Side-chain recognition between a minibinder and a DUF2019 protein

The target was a DUF2019 domain-containing protein from Hyphomicrobiales.

Target sequence: MIFRKIRLDAMPVDQLVGRFAAITAAQDDALLGHELTKFNRLFDRMMEVSNELKGRPGDQRRALMALYHHPNMQAQLQAAKLTLAVAPDEARKKIEAIASSRWLPQSGDAGMCLINLDRGIFKPT

Starting 66-residue minibinder: MNKITEIGDIYFYPFASKDGEEVLLGYNKYTQRFFKVEDIEEIEEINLSEEDKEKLRKLLEEFLKQ

A model of the two together, with the target as the first chain:
Amino acid sequence: MIFRKIRLDAMPVDQLVGRFAAITAAQDDALLGHELTKFNRLFDRMMEVSNELKGRPGDQRRALMALYHHPNMQAQLQAAKLTLAVAPDEARKKIEAIASSRWLPQSGDAGMCLINLDRGIFKPT
Amino acid sequence: MNKITEIGDIYFYPFASKDGEEVLLGYNKYTQRFFKVEDIEEIEEINLSEEDKEKLRKLLEEFLKQ
Repeated sequence: MIFRKIRLDAMPVDQLVGRFAAITAAQDDALLGHELTKFNRLFDRMMEVSNELKGRPGDQRRALMALYHHPNMQAQLQAAKLTLAVAPDEARKKIEAIASSRWLPQSGDAGMCLINLDRGIFKPT
Repeated sequence: MNKITEIGDIYFYPFASKDGEEVLLGYNKYTQRFFKVEDIEEIEEINLSEEDKEKLRKLLEEFLKQ
């Protein structure tokens, strides 16, 4: 599934969260298929949704925390990463849980994220 | 075995597709984006020092031997 660039400013927050979940599930499929150009394009689409939520009054990125229990591990991981700035304790605990899990590649990605966070390489804003 | 090797700003590790085919994935620490390295020639295009490119050549050669 390919997500083209669309206008997000008209979407309610709950639809933005649903779109985020759909994009991140497609990232998982792309990664398992070694379709890395598609994965990176989907990463751009994901960041556009996150940035739209960030720009809404009161910073609406905390709405992504609803995805911490989503059935797709990529959705959980990306939601946790993108809530680090607005819910640092909850997001870190979620990333730690994923890093300790058996789900590949998300457990490895989460472990690398924690190392970079602790080293100051990754600075959530 | 999913051993992670750090070279410069990039983590490298073997990753199997749903069909069982393995590739060597690169993961950029700063952008959190993935790419794959399938051939020695591709290494020249990667943003790494010449010293780090040599480390990557050795890693890829070992990976391809299996």

The site was largely helical. It combined nonpolar target residues (L31, L32, L36, F39, F43, M112) with polar ones (H34, N40, N116) and charged ones (D44, K81, D109, R119). The binder met it mainly with four strands and their loops. Every structure and binding change described here was computed, not measured.

Round 1. The swap R33T replaced a fourth-strand arginine that lay against target N40 and F43, hydrogen-bonded to the N40 backbone and formed a salt bridge with D44. Computed binding went down, and the starting design remained the current lead. The variant could not be placed reliably, but threonine, short and uncharged, probably could not replace those interactions.

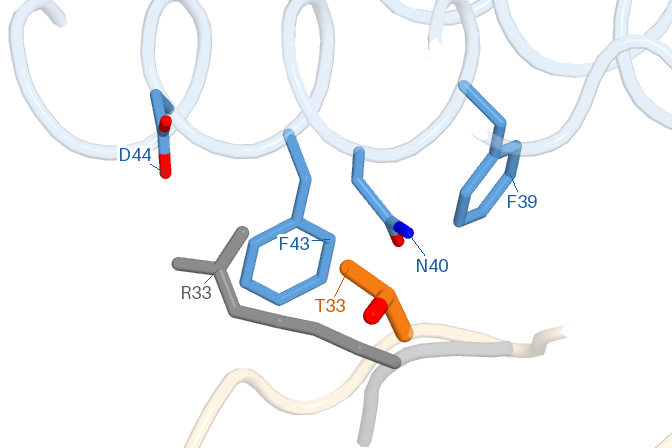
R33T laid onto the earlier pose near target N40, F43 and D44, with the old side chain gray, the new one orange and target residues blue. Only one of the repeated predictions is pictured each time, with dashes for its possible hydrogen bonds; the discussion ignores those that don't recur across predictions.

Round 2. E6Y, Q32D and F34W came together. Binder E6 had paired with target R119, Q32 had touched target F43 and hydrogen-bonded to K81, and F34 had rested on target L31, L36 and F39. The variant was predicted to bind far worse and was dropped. Its position was uncertain, leaving a lost salt bridge, a shorter side chain and a bulkier ring all possible causes.

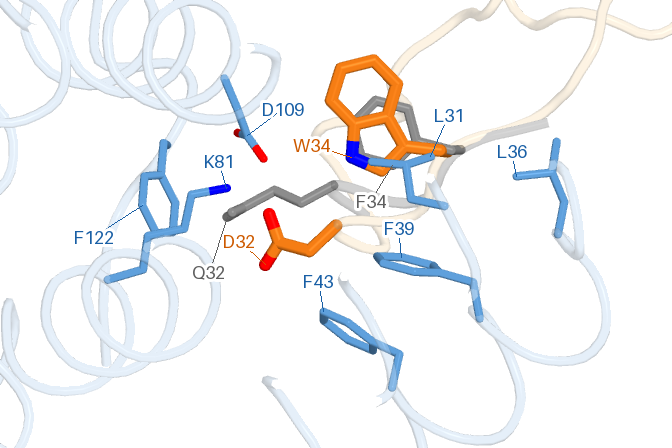
F34W and Q32D with target L31, L36, F39, F43 and K81.

Round 3. Y13Q, T31E and Q32M altered a tyrosine lying on target M112, a loop threonine grazing F43, and the glutamine bonded to K81. Computed binding fell, so the lead stood. No dependable arrangement emerged. Losing the aromatic ring or the hydrogen bond may have mattered, but the swaps could not be separated.

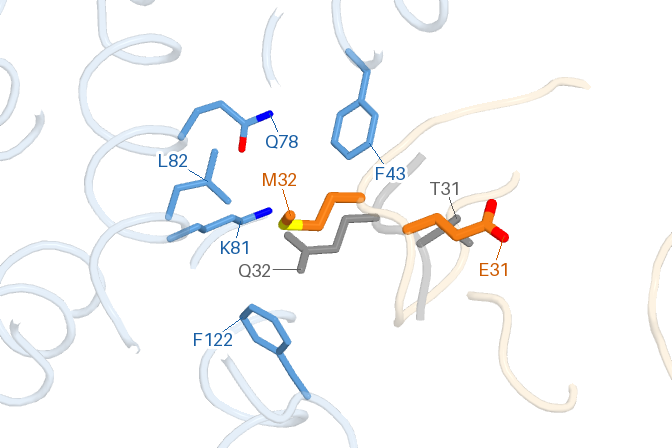
Q32M and T31E near target F43 and K81.

Round 4. E21S shortened a third-strand glutamate that only brushed target H34. Computed binding held level, and the swap was not kept. Serine brushed the same histidine, suggesting that the charge contributed little.

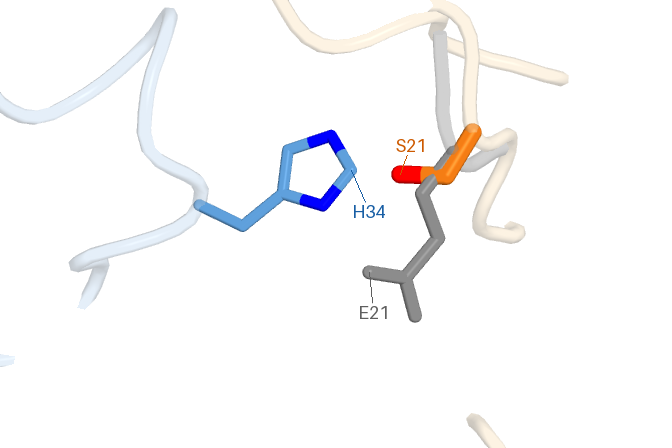
E21S beside target H34.

Round 5. K18V and Y30E, both in loops, accompanied Q32M. Binder K18 had made a backbone hydrogen bond with target L32, Y30 had leaned on target I121, and Q32 had contacted target F43 and K81. Computed binding dropped steeply, and all three were discarded. The model offered no trustworthy placement, though glutamate would plausibly be a poor partner for nonpolar I121.

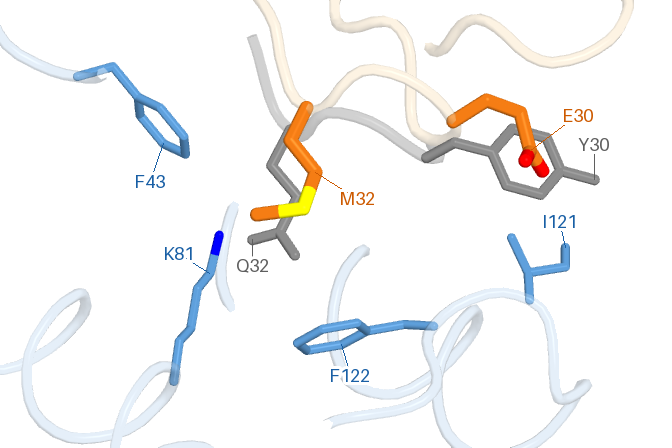
Q32M and Y30E laid onto the earlier pose near target F43, K81 and I121.

Round 6. F15L and S17N on the second strand were combined with E45K in a helix. Binder F15 had touched target L31, L32, H34 and P105, S17 had lain against H34 with a backbone hydrogen bond, and E45 had no lasting contact. This variant was predicted to bind better and became the current lead. Binder L15 gave up target L32 but gained a backbone hydrogen bond to H34. N17 kept the serine's contacts, K45 made none, and binder F34 lost touch with target L31. The smaller leucine may have let the strand settle, although this round isolated no swap.

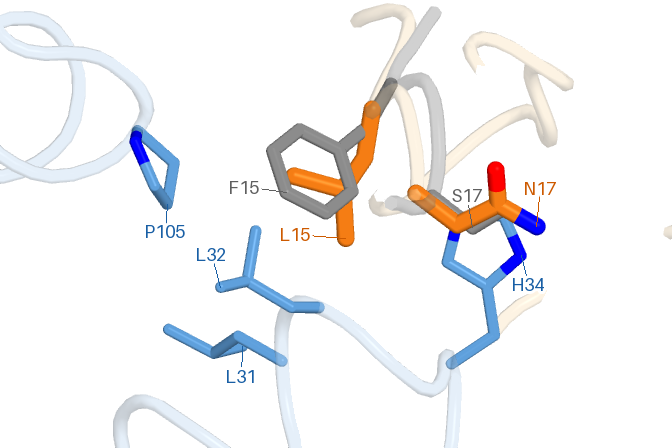
F15L and S17N with target L31, L32, H34 and P105.

Round 7. I10Y changed a second-strand residue with no persistent target contact. Computed binding rose sharply, and the swap was carried forward. Tyrosine made no persistent contact either, while binder F34 regained target L31. The contacts did not explain so large a gain, which may have come indirectly through the binder's sheet.

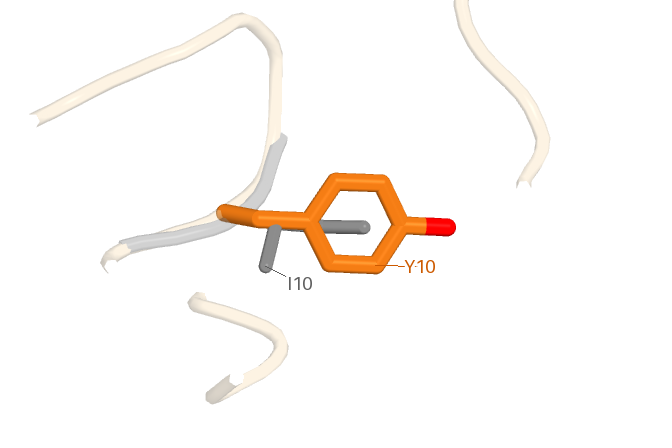
I10Y, with no target residue close enough to be drawn.

Round 8. E6R reversed the charge of the first-strand glutamate paired with target R119. The result was predicted to bind far worse and was set aside. The new arginine sat close to R119, so repulsion had probably replaced attraction.

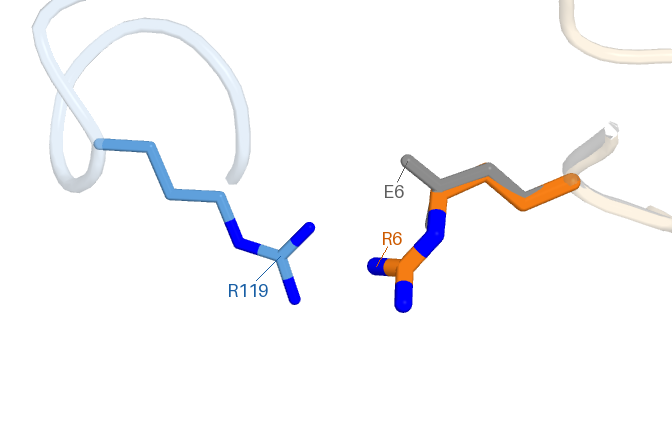
E6R beside target R119.

Round 9. F34K replaced the fourth-strand ring that rested on target L31, L36 and F39, at a position whose backbone hydrogen-bonded to N40. Computed binding went up, making this the current lead. Lysine kept those contacts and added a salt bridge with target D109. Binder Y13 also gained a hydrogen bond to D109, while binder Y27 eased away from target M112. Lysine's hydrocarbon stem apparently served the nonpolar patch while its tip reached the acid.

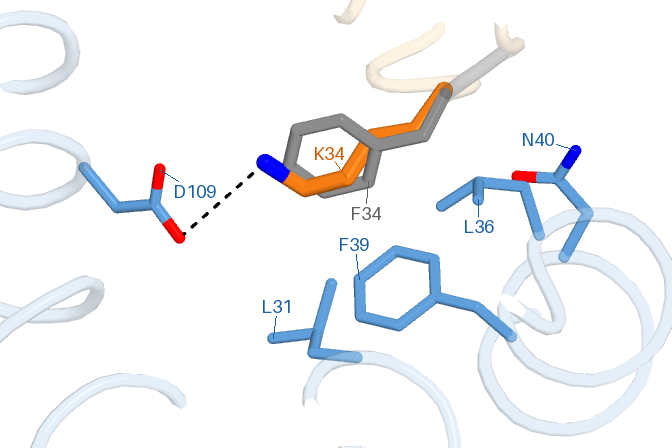
F34K with target L31, L36, F39, N40 and D109.

Round 10. L15F restored phenylalanine where leucine had touched target L31, H34 and P105. It was predicted to bind worse, so leucine stayed. The ring touched the same three residues, but the backbone hydrogen bond to H34 disappeared, as did bonds from binder Y13 to target D109 and binder K36 to the target H34 backbone. The extra bulk probably disturbed the sheet's seating.

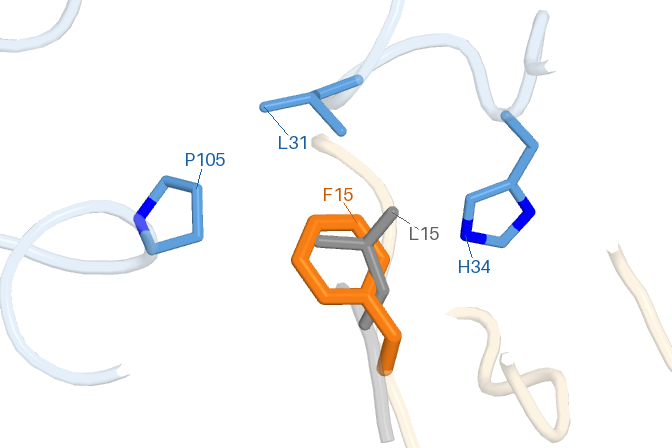
L15F with target L31, H34 and P105.

Round 11. Y27F removed the hydroxyl from a third-strand tyrosine in glancing contact with target K81, M112 and N116. Computed binding barely moved, and the lead was retained. Phenylalanine still skimmed M112 and N116, so the hydroxyl seemed dispensable.

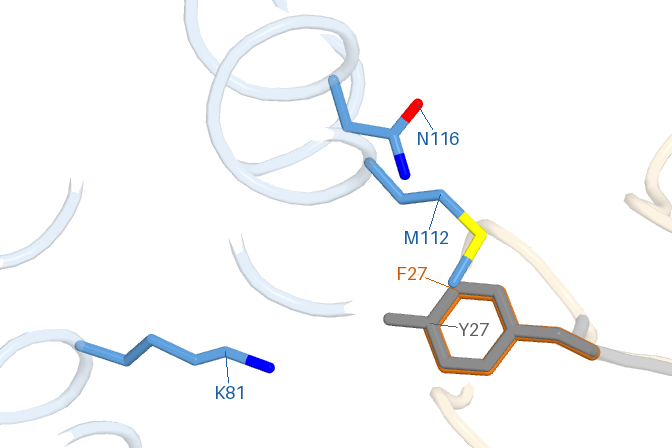
Y27F near target K81, M112 and N116.

Round 12. N17D put an acid in place of the asparagine that lay against target H34 and bonded to it through the backbone. The prediction was essentially unchanged, and the swap was not adopted. Both contacts survived, and binder Y27 settled onto target M112. A backbone bond would be expected to tolerate such a similar side chain.

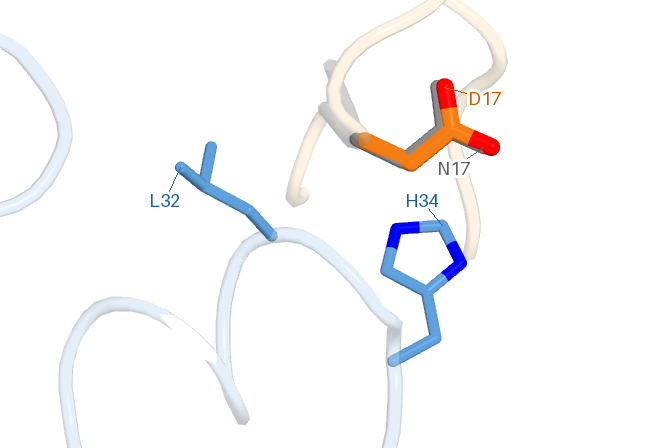
N17D near target L32 and H34.

Round 13. N2Q lengthened a loop residue that just reached target G108. Computed binding stayed about the same, as did the lead. Glutamine made no stable contact, suggesting that the original touch mattered little.

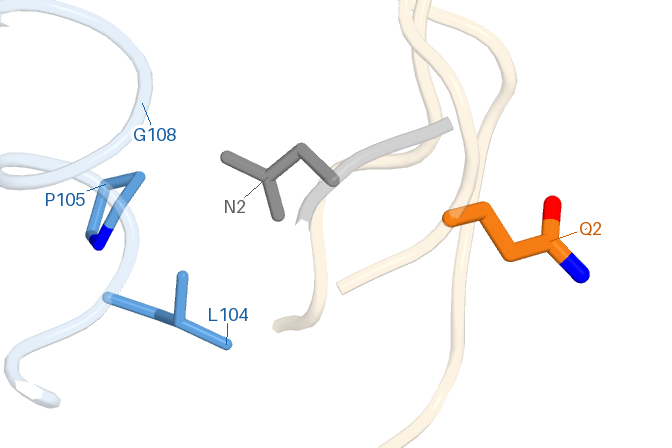
N2Q near target P105 and G108.

Round 14. D19N, R33K and K55E were made together. Only binder R33 had engaged the target consistently, through N40 and D44. Computed binding showed no real change, and none was kept. Binder K33 lost the hydrogen bond to target N40 but lay against N40 and F43 and preserved the D44 salt bridge. The other two remained uninvolved. Given the threonine result, length and positive charge seemed to be what position 33 needed.

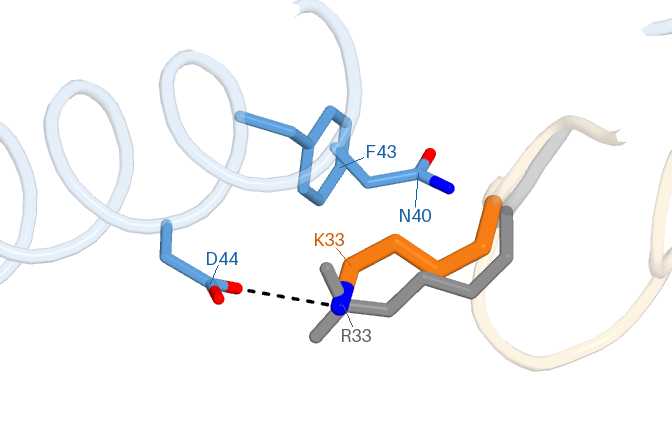
R33K with target N40, F43 and D44.

Round 15. E21H and E22D changed two residues grazing target H34, while K34D replaced the lysine spanning target L31, L36, F39 and D109. The variant was predicted to bind far worse and was rejected. Positions 21 and 22 still grazed H34, but binder D34 lost target L36 and F39 and put its negative charge near D109. Binder Y27 gained bonds to target K81 and D109, whereas binder Y13 and K18 lost theirs to target D109 and L32, and L15 left target H34. K34D was the likeliest cause, though it was not tested alone.

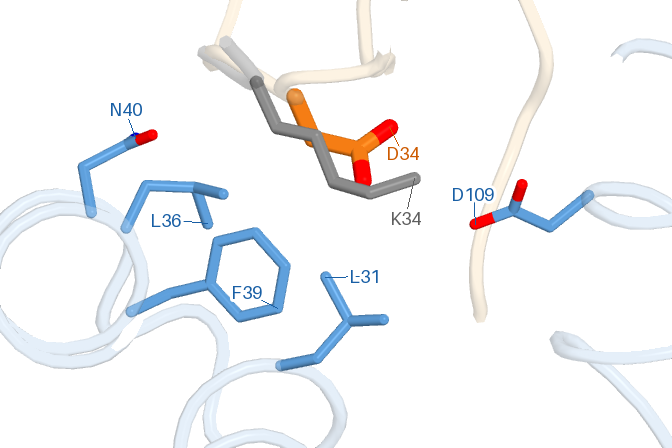
K34D with target L31, L36, F39, N40 and D109.

Round 16. M1D, K18V and K34M altered a terminal residue skimming target A99 and S107, the loop residue backbone-bonded to target L32, and the lysine paired with target D109. Computed binding was comparable, and the lead stood. Binder D1 had no regular contact, V18 traded the backbone bond for packing on target L32, and Y27 met target M112. Methionine kept the nonpolar contacts at position 34, although the salt bridge and binder Y13's bond to target D109 vanished. A long, flexible side chain may therefore have sufficed, unless the other swaps compensated.

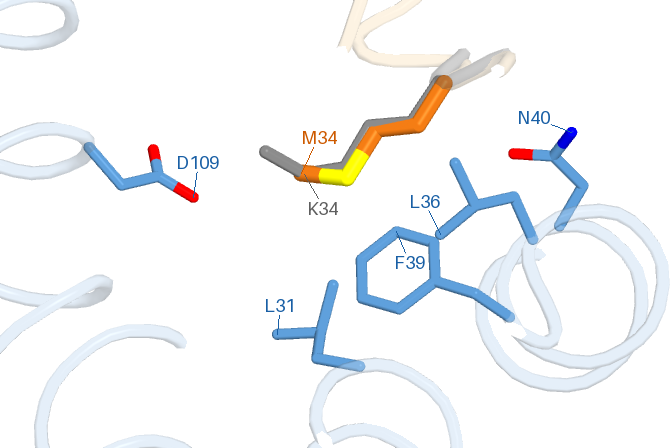
K34M with target L31, L36, F39, N40 and D109.

Round 17. N2D, Y11F and Q32E changed the residue brushing target G108, a tyrosine touching target M112 and hydrogen-bonded to N116, and the glutamine contacting target F43 and K81. Computed binding neither rose nor fell appreciably, and the swaps were not retained. Binder D2 lost its contact, F11 exchanged target N116 for I115 while keeping M112, and E32 kept target F43 and formed a salt bridge with K81. Gains and losses may have cancelled.

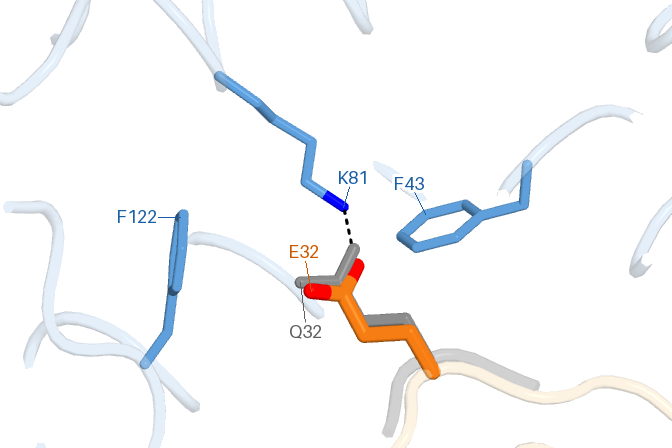
Q32E with target F43, K81 and F122.

The best design overall was the lead from round 9, carrying I10Y, F15L, S17N, F34K and E45K. It was predicted to bind far better than the starting design, with a confidently modelled interface.

Final sequence: MNKITEIGDYYFYPLANKDGEEVLLGYNKYTQRKFKVEDIEEIEKINLSEEDKEKLRKLLEEFLKQ

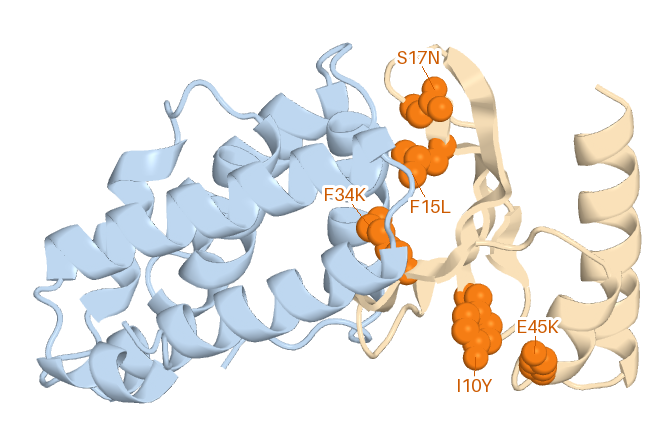
The final complex, with the target pale blue, the binder pale orange and side chains that differ from the start as orange spheres.

The predictions favored charge matching across this site: an acid at binder position 6 for target R119, and a long base at 33 for target D44. Position 34 was best served by a long, flexible side chain over target L31, L36 and F39, with lysine also reaching D109. Leucine was preferred at 15, beside target H34, and tyrosine at 10, for reasons the contacts left open. The well-performing designs also kept aromatic binder residues at 11 and 13 against target M112, tyrosine at 30 against target I121, and glutamine or glutamate at 32 beside target K81, although these were never varied alone. The predictions argued against a positive charge at 6, a short neutral residue at 33, phenylalanine at 15 and, probably, a short acid at 34.